The surface that this nanobody covers is mostly helical, with nonpolar side chains in one region and a mixture of arginines and glutamates in another. It belongs to the target, an HxlR-type helix-turn-helix protein from Actinomycetes. All structures here come from models, and every effect on binding is predicted from them rather than measured.

The target sequence is: MAESAEIVESEESCAALRSILSRVGEKWAPVVMTELVTEPRRFNELRRRLAPITQRMLTATLRGLESDGLITRTVHPTVPPQVEYGLTDAGRELLAILSGVARWTDRHLDAIHTARQASRGR

The starting nanobody is: EVKLVESGGGLVQPGGSLRLSCAASGFTSFIHKMGWYRQTPGKQRDLVADIVSNGVTKYGDSVKGRFTISRDNTKNTVYLQMNSLKPEDTAVYYCAAALLYYSGELYWGQGTQVTVSS

Modelled complex:
Amino acid sequence: MAESAEIVESEESCAALRSILSRVGEKWAPVVMTELVTEPRRFNELRRRLAPITQRMLTATLRGLESDGLITRTVHPTVPPQVEYGLTDAGRELLAILSGVARWTDRHLDAIHTARQASRGR
Amino acid sequence: EVKLVESGGGLVQPGGSLRLSCAASGFTSFIHKMGWYRQTPGKQRDLVADIVSNGVTKYGDSVKGRFTISRDNTKNTVYLQMNSLKPEDTAVYYCAAALLYYSGELYWGQGTQVTVSS
Repeated sequence: MAESAEIVESEESCAALRSILSRVGEKWAPVVMTELVTEPRRFNELRRRLAPITQRMLTATLRGLESDGLITRTVHPTVPPQVEYGLTDAGRELLAILSGVARWTDRHLDAIHTARQASRGR
Repeated sequence: EVKLVESGGGLVQPGGSLRLSCAASGFTSFIHKMGWYRQTPGKQRDLVADIVSNGVTKYGDSVKGRFTISRDNTKNTVYLQMNSLKPEDTAVYYCAAALLYYSGELYWGQGTQVTVSS
């Protein structure tokens, strides 16, 4: 069965949306983005501030965020070269939207806890 | 309701010391970063110092060696010990906080005036 180009594009758009939401729901991705809100930072600064994150996990997190266009990686032409990470405009915009979701969660936290406790007895 | 409440500002002579405190309340999520910014009229707020929950600090260049930031995670309180104060340190000092997740902006206190004058 052949899908029209419009149906395939809609499915790809939905998959991209789910992928982005999954990325920002990961443990370290939003934490890294939050550290970049006020200023660009180098790798070792991020690693120290976010300990106990491992070097492998920070590298993977930064790679994923860069591949989704949420951060930039800038190489400064010094000796030795210096690498900085910063939020893109898209990353800032997304984080601001997600801050609204976080505030919504805070407002409803007691109700969420109550609902969850009621469900556990089933 | 989220609140940051500063205390400890005031008038001090050059070379003197002050200790600022900021208590955070109403936060339901973990506070990752707390810190202090300062502002003089007509200028942007500048970082004085911040501290993340694991104790790592960052200082503005003009205050390194004179100011010490510390934090009590059990009280959600941050402190700024300001020694060897100079007239150039005169400003409104603002407490700031950032949550661990999805924090697109800093939370701010009302500010406390520090005046260094003979």

Residues are numbered sequentially along each chain, without an antibody scheme. At the outset, the binder's CDR1 loop hydrogen-bonds to target E35 and D106. CDR2 meets the charged region around target E39, E45, R48 and R49, while CDR3 lies against target V24, P30, V31, T38 and L98. Each variant is made from the best design so far, called the parent, and is compared with it.

If L100N is made, the binder is predicted to bind the target about equally well. The CDR3 leucine rests against target V31, whereas the polar asparagine finds no lasting partner. Elsewhere, binder S103 settles against target S99 and binder H32 loses its packing on target E35, so gains and losses may roughly cancel. The parent is kept.

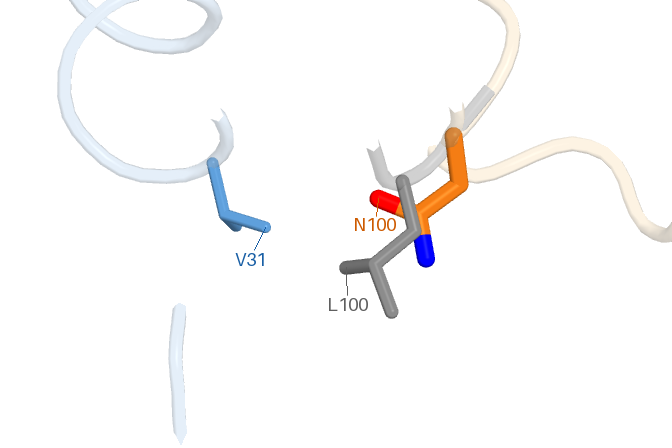
L100N is shown beside target V31, with the old side chain in gray, the new one in orange and the target in blue. Here and below, any dashes link polar atoms that lie close in one sampled model; a bond that most other predictions lack is treated as absent in the text.

The Y101L variant is predicted to form a looser complex than the parent, and is set aside. In CDR3, the tyrosine covers target P30 and V31. Leucine is also hydrophobic, but the variant cannot be placed reliably on the target. Its shape may suit this spot less well, though there are no dependable new contacts to confirm that.

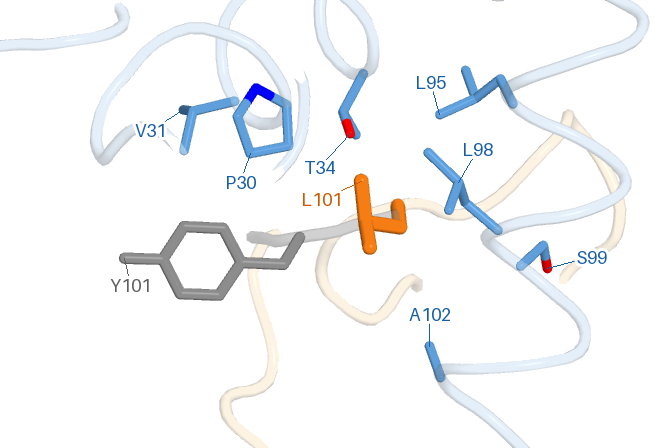
Y101L is shown with nearby target residues, including P30, V31 and T34.

All told, the N54L+Y102M variant is expected to bind far more weakly. Binder N54, in CDR2, hydrogen-bonds to the backbone of target R48, R49 and A51. Binder Y102, in CDR3, bonds to the backbone of target V24 and nestles against target V24, P30 and L98. The replacements lack the amide and hydroxyl suited to such bonds, and no clear binding arrangement emerges. Either swap could be responsible, and neither is kept.

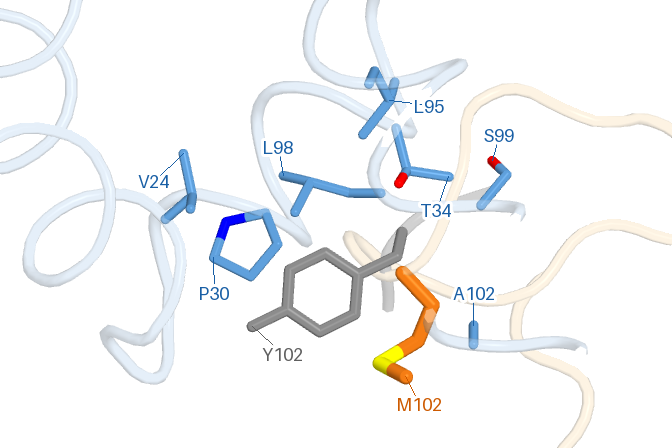
Y102M is shown near target V24, P30 and L98, with the variant laid onto the parent's pose.

With V56W, the binder is predicted to bind worse, so the parent stands. This CDR2 valine lies against target R48 and R49, and arginine offers a nonpolar stem that suits a small hydrophobic neighbor. Tryptophan may be too bulky here, although the variant's position is too uncertain to show a particular clash.

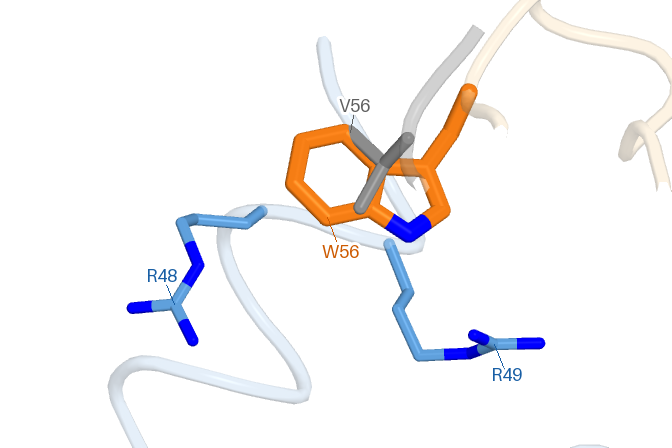
V56W is shown next to target R48 and R49.

The modelled complex with the K58R+Y102F variant is much less tight than the parent's. Binder K58, in CDR2, forms salt bridges with target E39 and E45, and arginine keeps that charge in a different shape. In CDR3, phenylalanine keeps the ring of Y102 but lacks the hydroxyl for bonding to the backbone of target V24. Conservative as both swaps look, the variant has no well-defined placement. The pair does not reveal what each costs, and both are dropped.

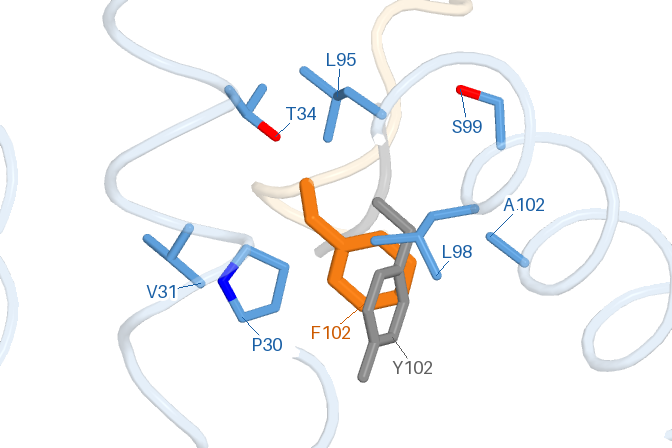
Y102F is shown among target residues including P30, T34 and L98.

Overall, the D50Q variant is predicted to bind far more weakly and is discarded. The CDR2 aspartate makes a salt bridge with target R49. Glutamine is longer and neutral, and with it the model finds no convincing way to seat the binder. The charge pairing probably helps to position this loop.

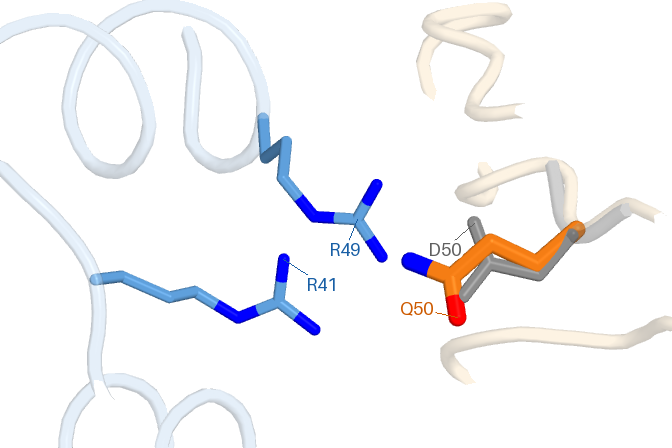
D50Q is shown near target R41 and R49, with the variant superimposed on the parent's pose.

If V52D+L106S is made, the binder is expected to bind much worse. Binder V52 in CDR2 leans on target R49, and binder L106 in CDR3 on target T38. An aspartate might in principle pair with the arginine, but no reliable arrangement appears. Trading nonpolar packing for polar groups is a plausible cost at either site, and neither swap goes forward.

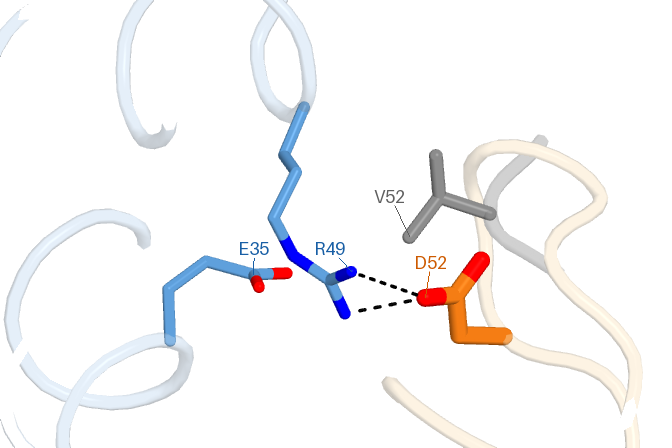
V52D is shown with target E35 and R49.

The G104A variant is predicted to form a tighter complex than the parent. The CDR3 glycine only grazes target V37, L95 and S99, while alanine sits against target L95 and A96. Its methyl group appears to fill a small gap beside the helix, and it may also make the loop less flexible. This variant becomes the parent.

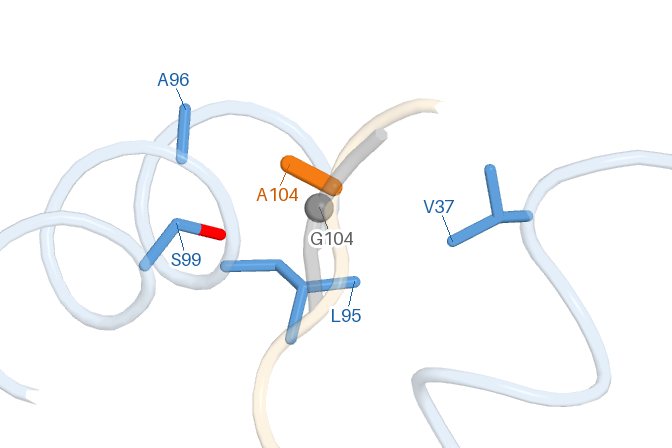
G104A is shown with target V37, L95, A96 and S99.

On its own, K58R gives a variant that is computed to bind far more weakly. The salt bridges from this CDR2 position to target E39 and E45 disappear, and the arginine lies near the like charge of target R49. Binder N54 also loses its bond to the backbone of target R48, and binder A104 its contact with target A96. Lysine stays, since its geometry seems to matter as well as its charge. This swap could account for the earlier K58R+Y102F result, which leaves the effect of phenylalanine unresolved.

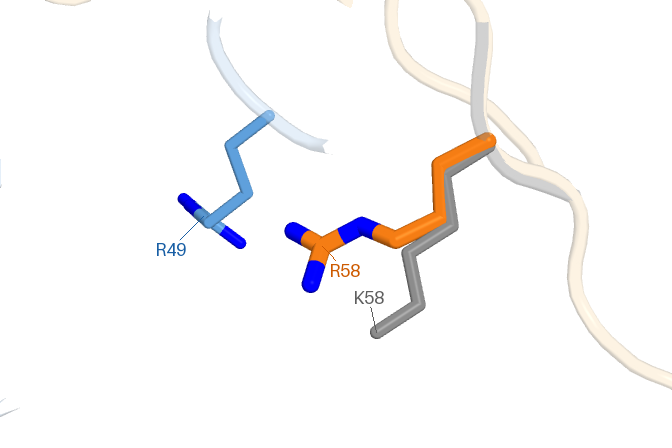
K58R is shown near target R49, with the parent laid onto the variant's pose.

If D50G is made, predicted binding is much worse. Glycine removes the CDR2 side chain that pairs with target R49, and the binder's placement becomes uncertain. Glutamine and glycine differ greatly in size yet fare alike, which points to the missing negative charge as the shared cause. The aspartate is retained.

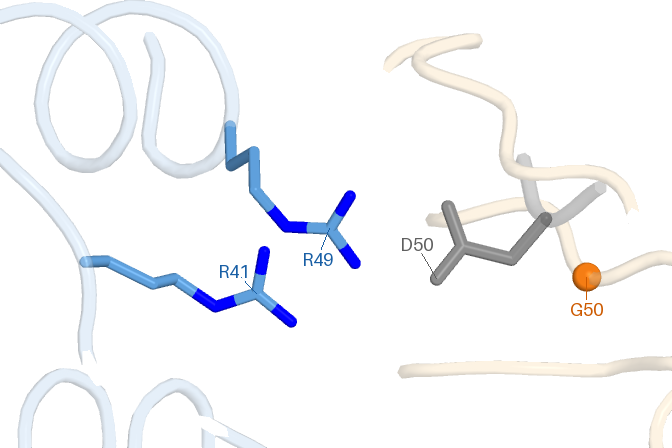
D50G is shown with target R41 and R49.

The complex with the Y102Q variant is predicted to be far weaker than the parent's. In the parent, this CDR3 tyrosine bonds to the backbone of target V24 and contacts target P30, L98 and A102, while its own backbone bonds to target T34 and S99. Glutamine can form hydrogen bonds but has no broad aromatic face, and the variant yields no trustworthy arrangement. Tyrosine, which is kept, probably suits the site by combining packing with a hydrogen bond at the right reach.

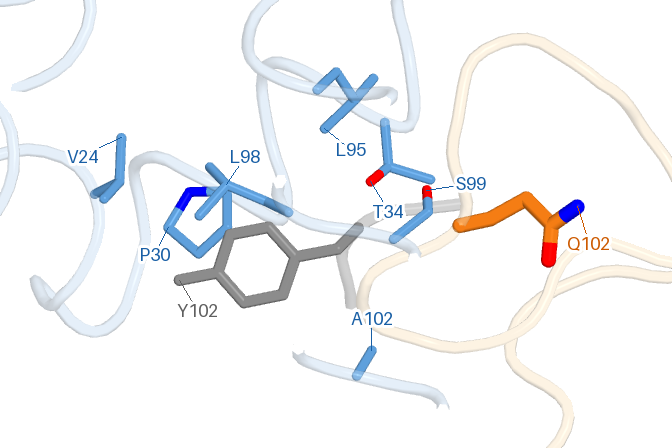
Y102Q is shown near target V24, P30, L98 and A102, with the variant overlaid on the parent's pose.

All told, the Y101V variant is expected to bind about as well as the parent, which stays unchanged. Valine preserves the CDR3 contact with target P30 and V31, and binder K58 gains packing against target E39. An aromatic ring therefore seems unnecessary here. Leucine fared worse, albeit in an earlier parent, so shape may count for more than hydrophobicity alone.

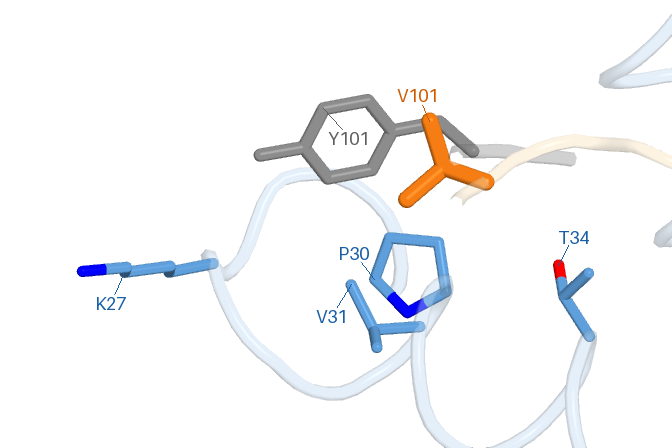
Y101V is shown with target K27, P30, V31 and T34.

With L99F, the binder is predicted to bind worse, and the swap is not adopted. Leucine and phenylalanine at this CDR3 position both make only glancing contact with target T34. The contacts do not explain the loss.

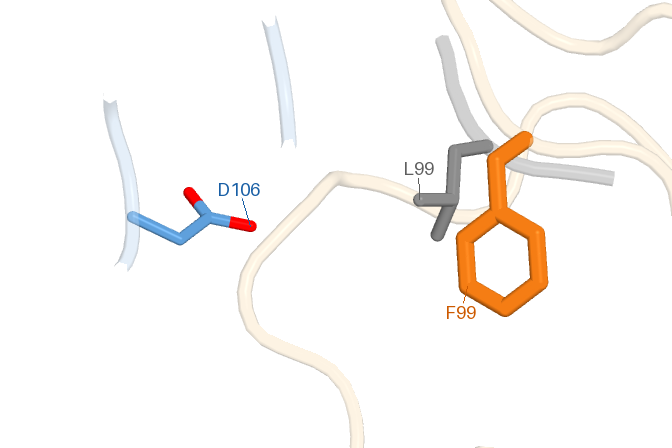
L99F is shown with target D106.

The K33Y variant forms a tighter modelled complex than the parent. In the parent, the CDR1 lysine has a salt bridge with target E35 but also sits near the positive charges of target R41 and R49. Tyrosine gives up the bridge and rests on target T38. Relief from repulsion and the added packing plausibly outweigh that loss, even though binder D50 now lies close to the like charge of target E39. K33Y joins G104A in the parent.

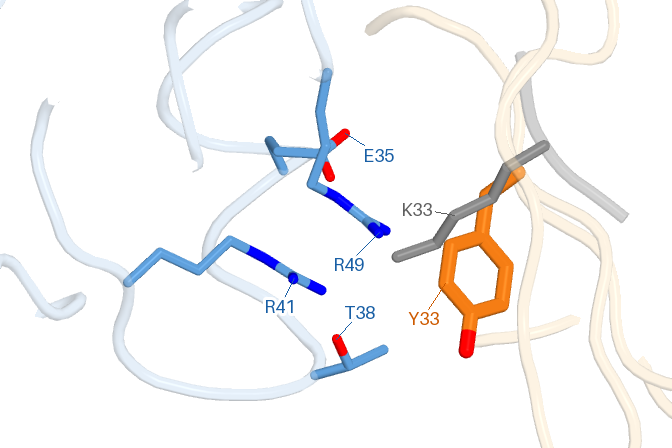
K33Y is shown with target E35, T38, R41 and R49.

On balance, the S103K variant is predicted to bind more weakly. The CDR3 serine only brushes target T34, V37 and L95. Lysine reaches target A102 and forms a salt bridge with target D106, while binder E105 gains one with target R103. However, binder Y102 loses its hydrogen bonds to target V24 and T34. The new charge pairs apparently fail to repay the disturbance to that tyrosine, and serine stays.

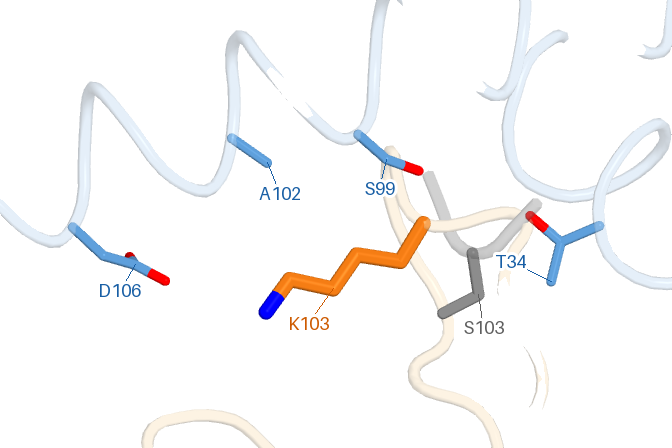
S103K is shown with target T34, S99, A102 and D106.

If H32Q is made, the binder is expected to bind about equally well. The CDR1 histidine hydrogen-bonds to target E35 and to the backbone of target R49. Glutamine keeps only the backbone bond, which suggests that the bond to the glutamate adds little here. The parent keeps its histidine.

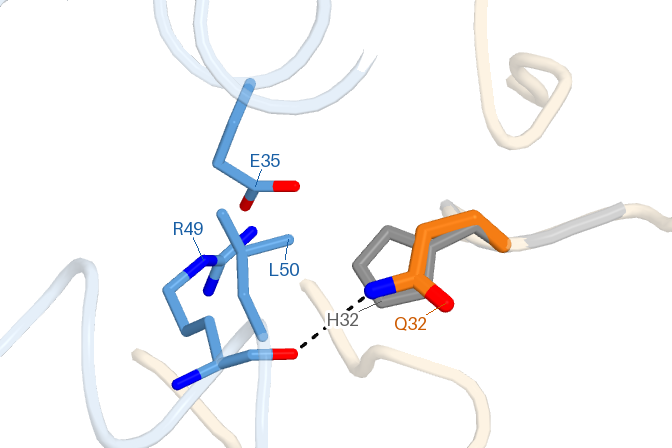
H32Q is shown with target E35, R49 and L50.

The complex with the L106I variant is computed to be less tight than the parent's. The CDR3 leucine lies on target T38, and isoleucine touches target V37 as well, so lost contact is not the explanation. Branching closer to the backbone may fit the loop less comfortably. Leucine is retained.

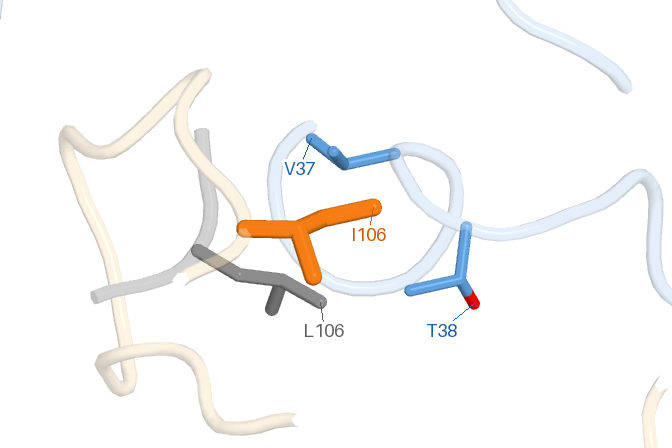
L106I is shown beside target V37 and T38.

Taken together, the swaps in A98L+L99P are predicted to strengthen binding. In CDR3, binder A98 has no persistent target contact, whereas leucine in its place reaches target V37. At binder position 99, proline only skims target T34, as leucine did. The new hydrophobic contact may help, and proline may restrain the loop, but neither swap is tested alone. Both pass into the parent.

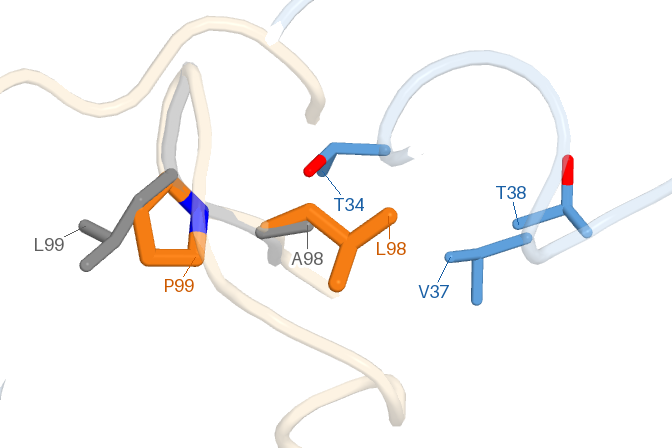
A98L+L99P is shown with target T34, V37 and T38.

If T28K+H32K is made, the binder is predicted to bind worse. In the parent's CDR1, T28 touches and hydrogen-bonds to target D106, while H32 bonds to the backbone of target R49 and rests on target L50. Binder K28 finds no stable partner, and binder K32 makes only faint contact with target E35 and L50. Binder L100 also loses its packing on target V31. Long, flexible lysines seem a poor substitute for the existing hydrogen bonds, although their separate effects are unknown. Neither is kept.

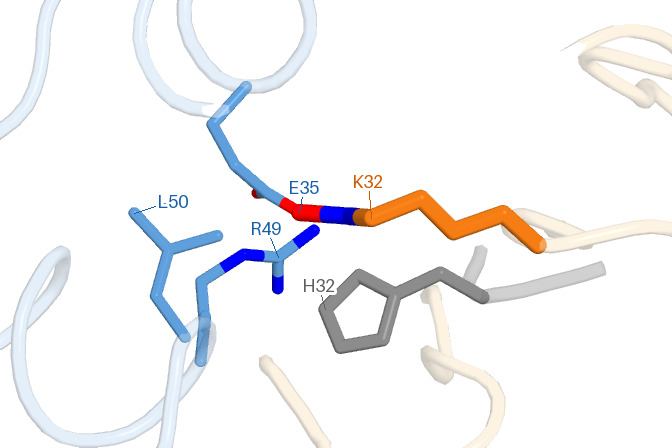
H32K is shown with target E35, R49 and L50.

The best design overall carries K33Y+A98L+L99P+G104A. It is predicted to bind far better than the starting nanobody, and its interface is modelled with confidence.

Its sequence is: EVKLVESGGGLVQPGGSLRLSCAASGFTSFIHYMGWYRQTPGKQRDLVADIVSNGVTKYGDSVKGRFTISRDNTKNTVYLQMNSLKPEDTAVYYCAALPLYYSAELYWGQGTQVTVSS

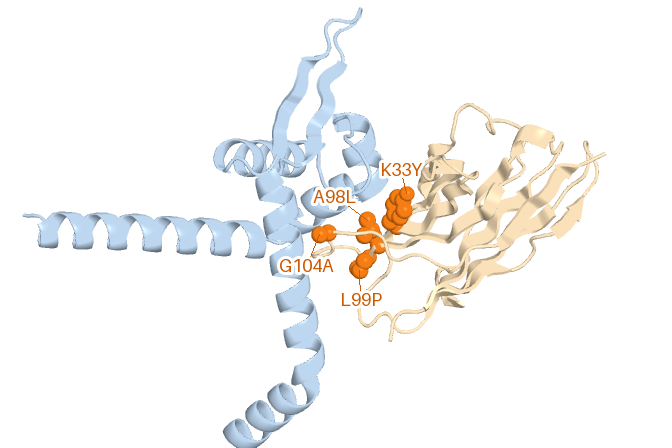
The whole final complex is shown with the target in pale blue, the binder in pale orange and the side chains that differ from the start as orange spheres.

Against the charged part of this target, the predictions favor closely matched partners in CDR2: aspartate at binder position 50 for target R49, and lysine at 58 for target E39 and E45. Around them, the binder's compact V52 and V56 lie against the target's arginines, and its N54 bonds to the target backbone. In CDR1, they favor tyrosine over lysine at 33, near target T38 and the arginines. Histidine or glutamine at binder position 32 can bond to the backbone of target R49, and binder T28 supplies a hydrogen bond to target D106.

Against the nonpolar part, the predictions favor a CDR3 with tyrosine at 102, offering both a ring and a hydrogen bond. They also favor alanine at binder position 104 against target L95 and A96, leucine at 106 on target T38, and the binder's L98 and P99 as a pair. Binder position 100 tolerates asparagine, and 101 tolerates valine but not leucine. The predictions argue against removing the binder's charge at 50, using arginine at 58, placing large aromatics at 56 or 99, or adding lysine at 103 or at 28 and 32 together. The changes they favor add modest nonpolar contact while leaving the CDR2 salt bridges and the binder's Y102 in place.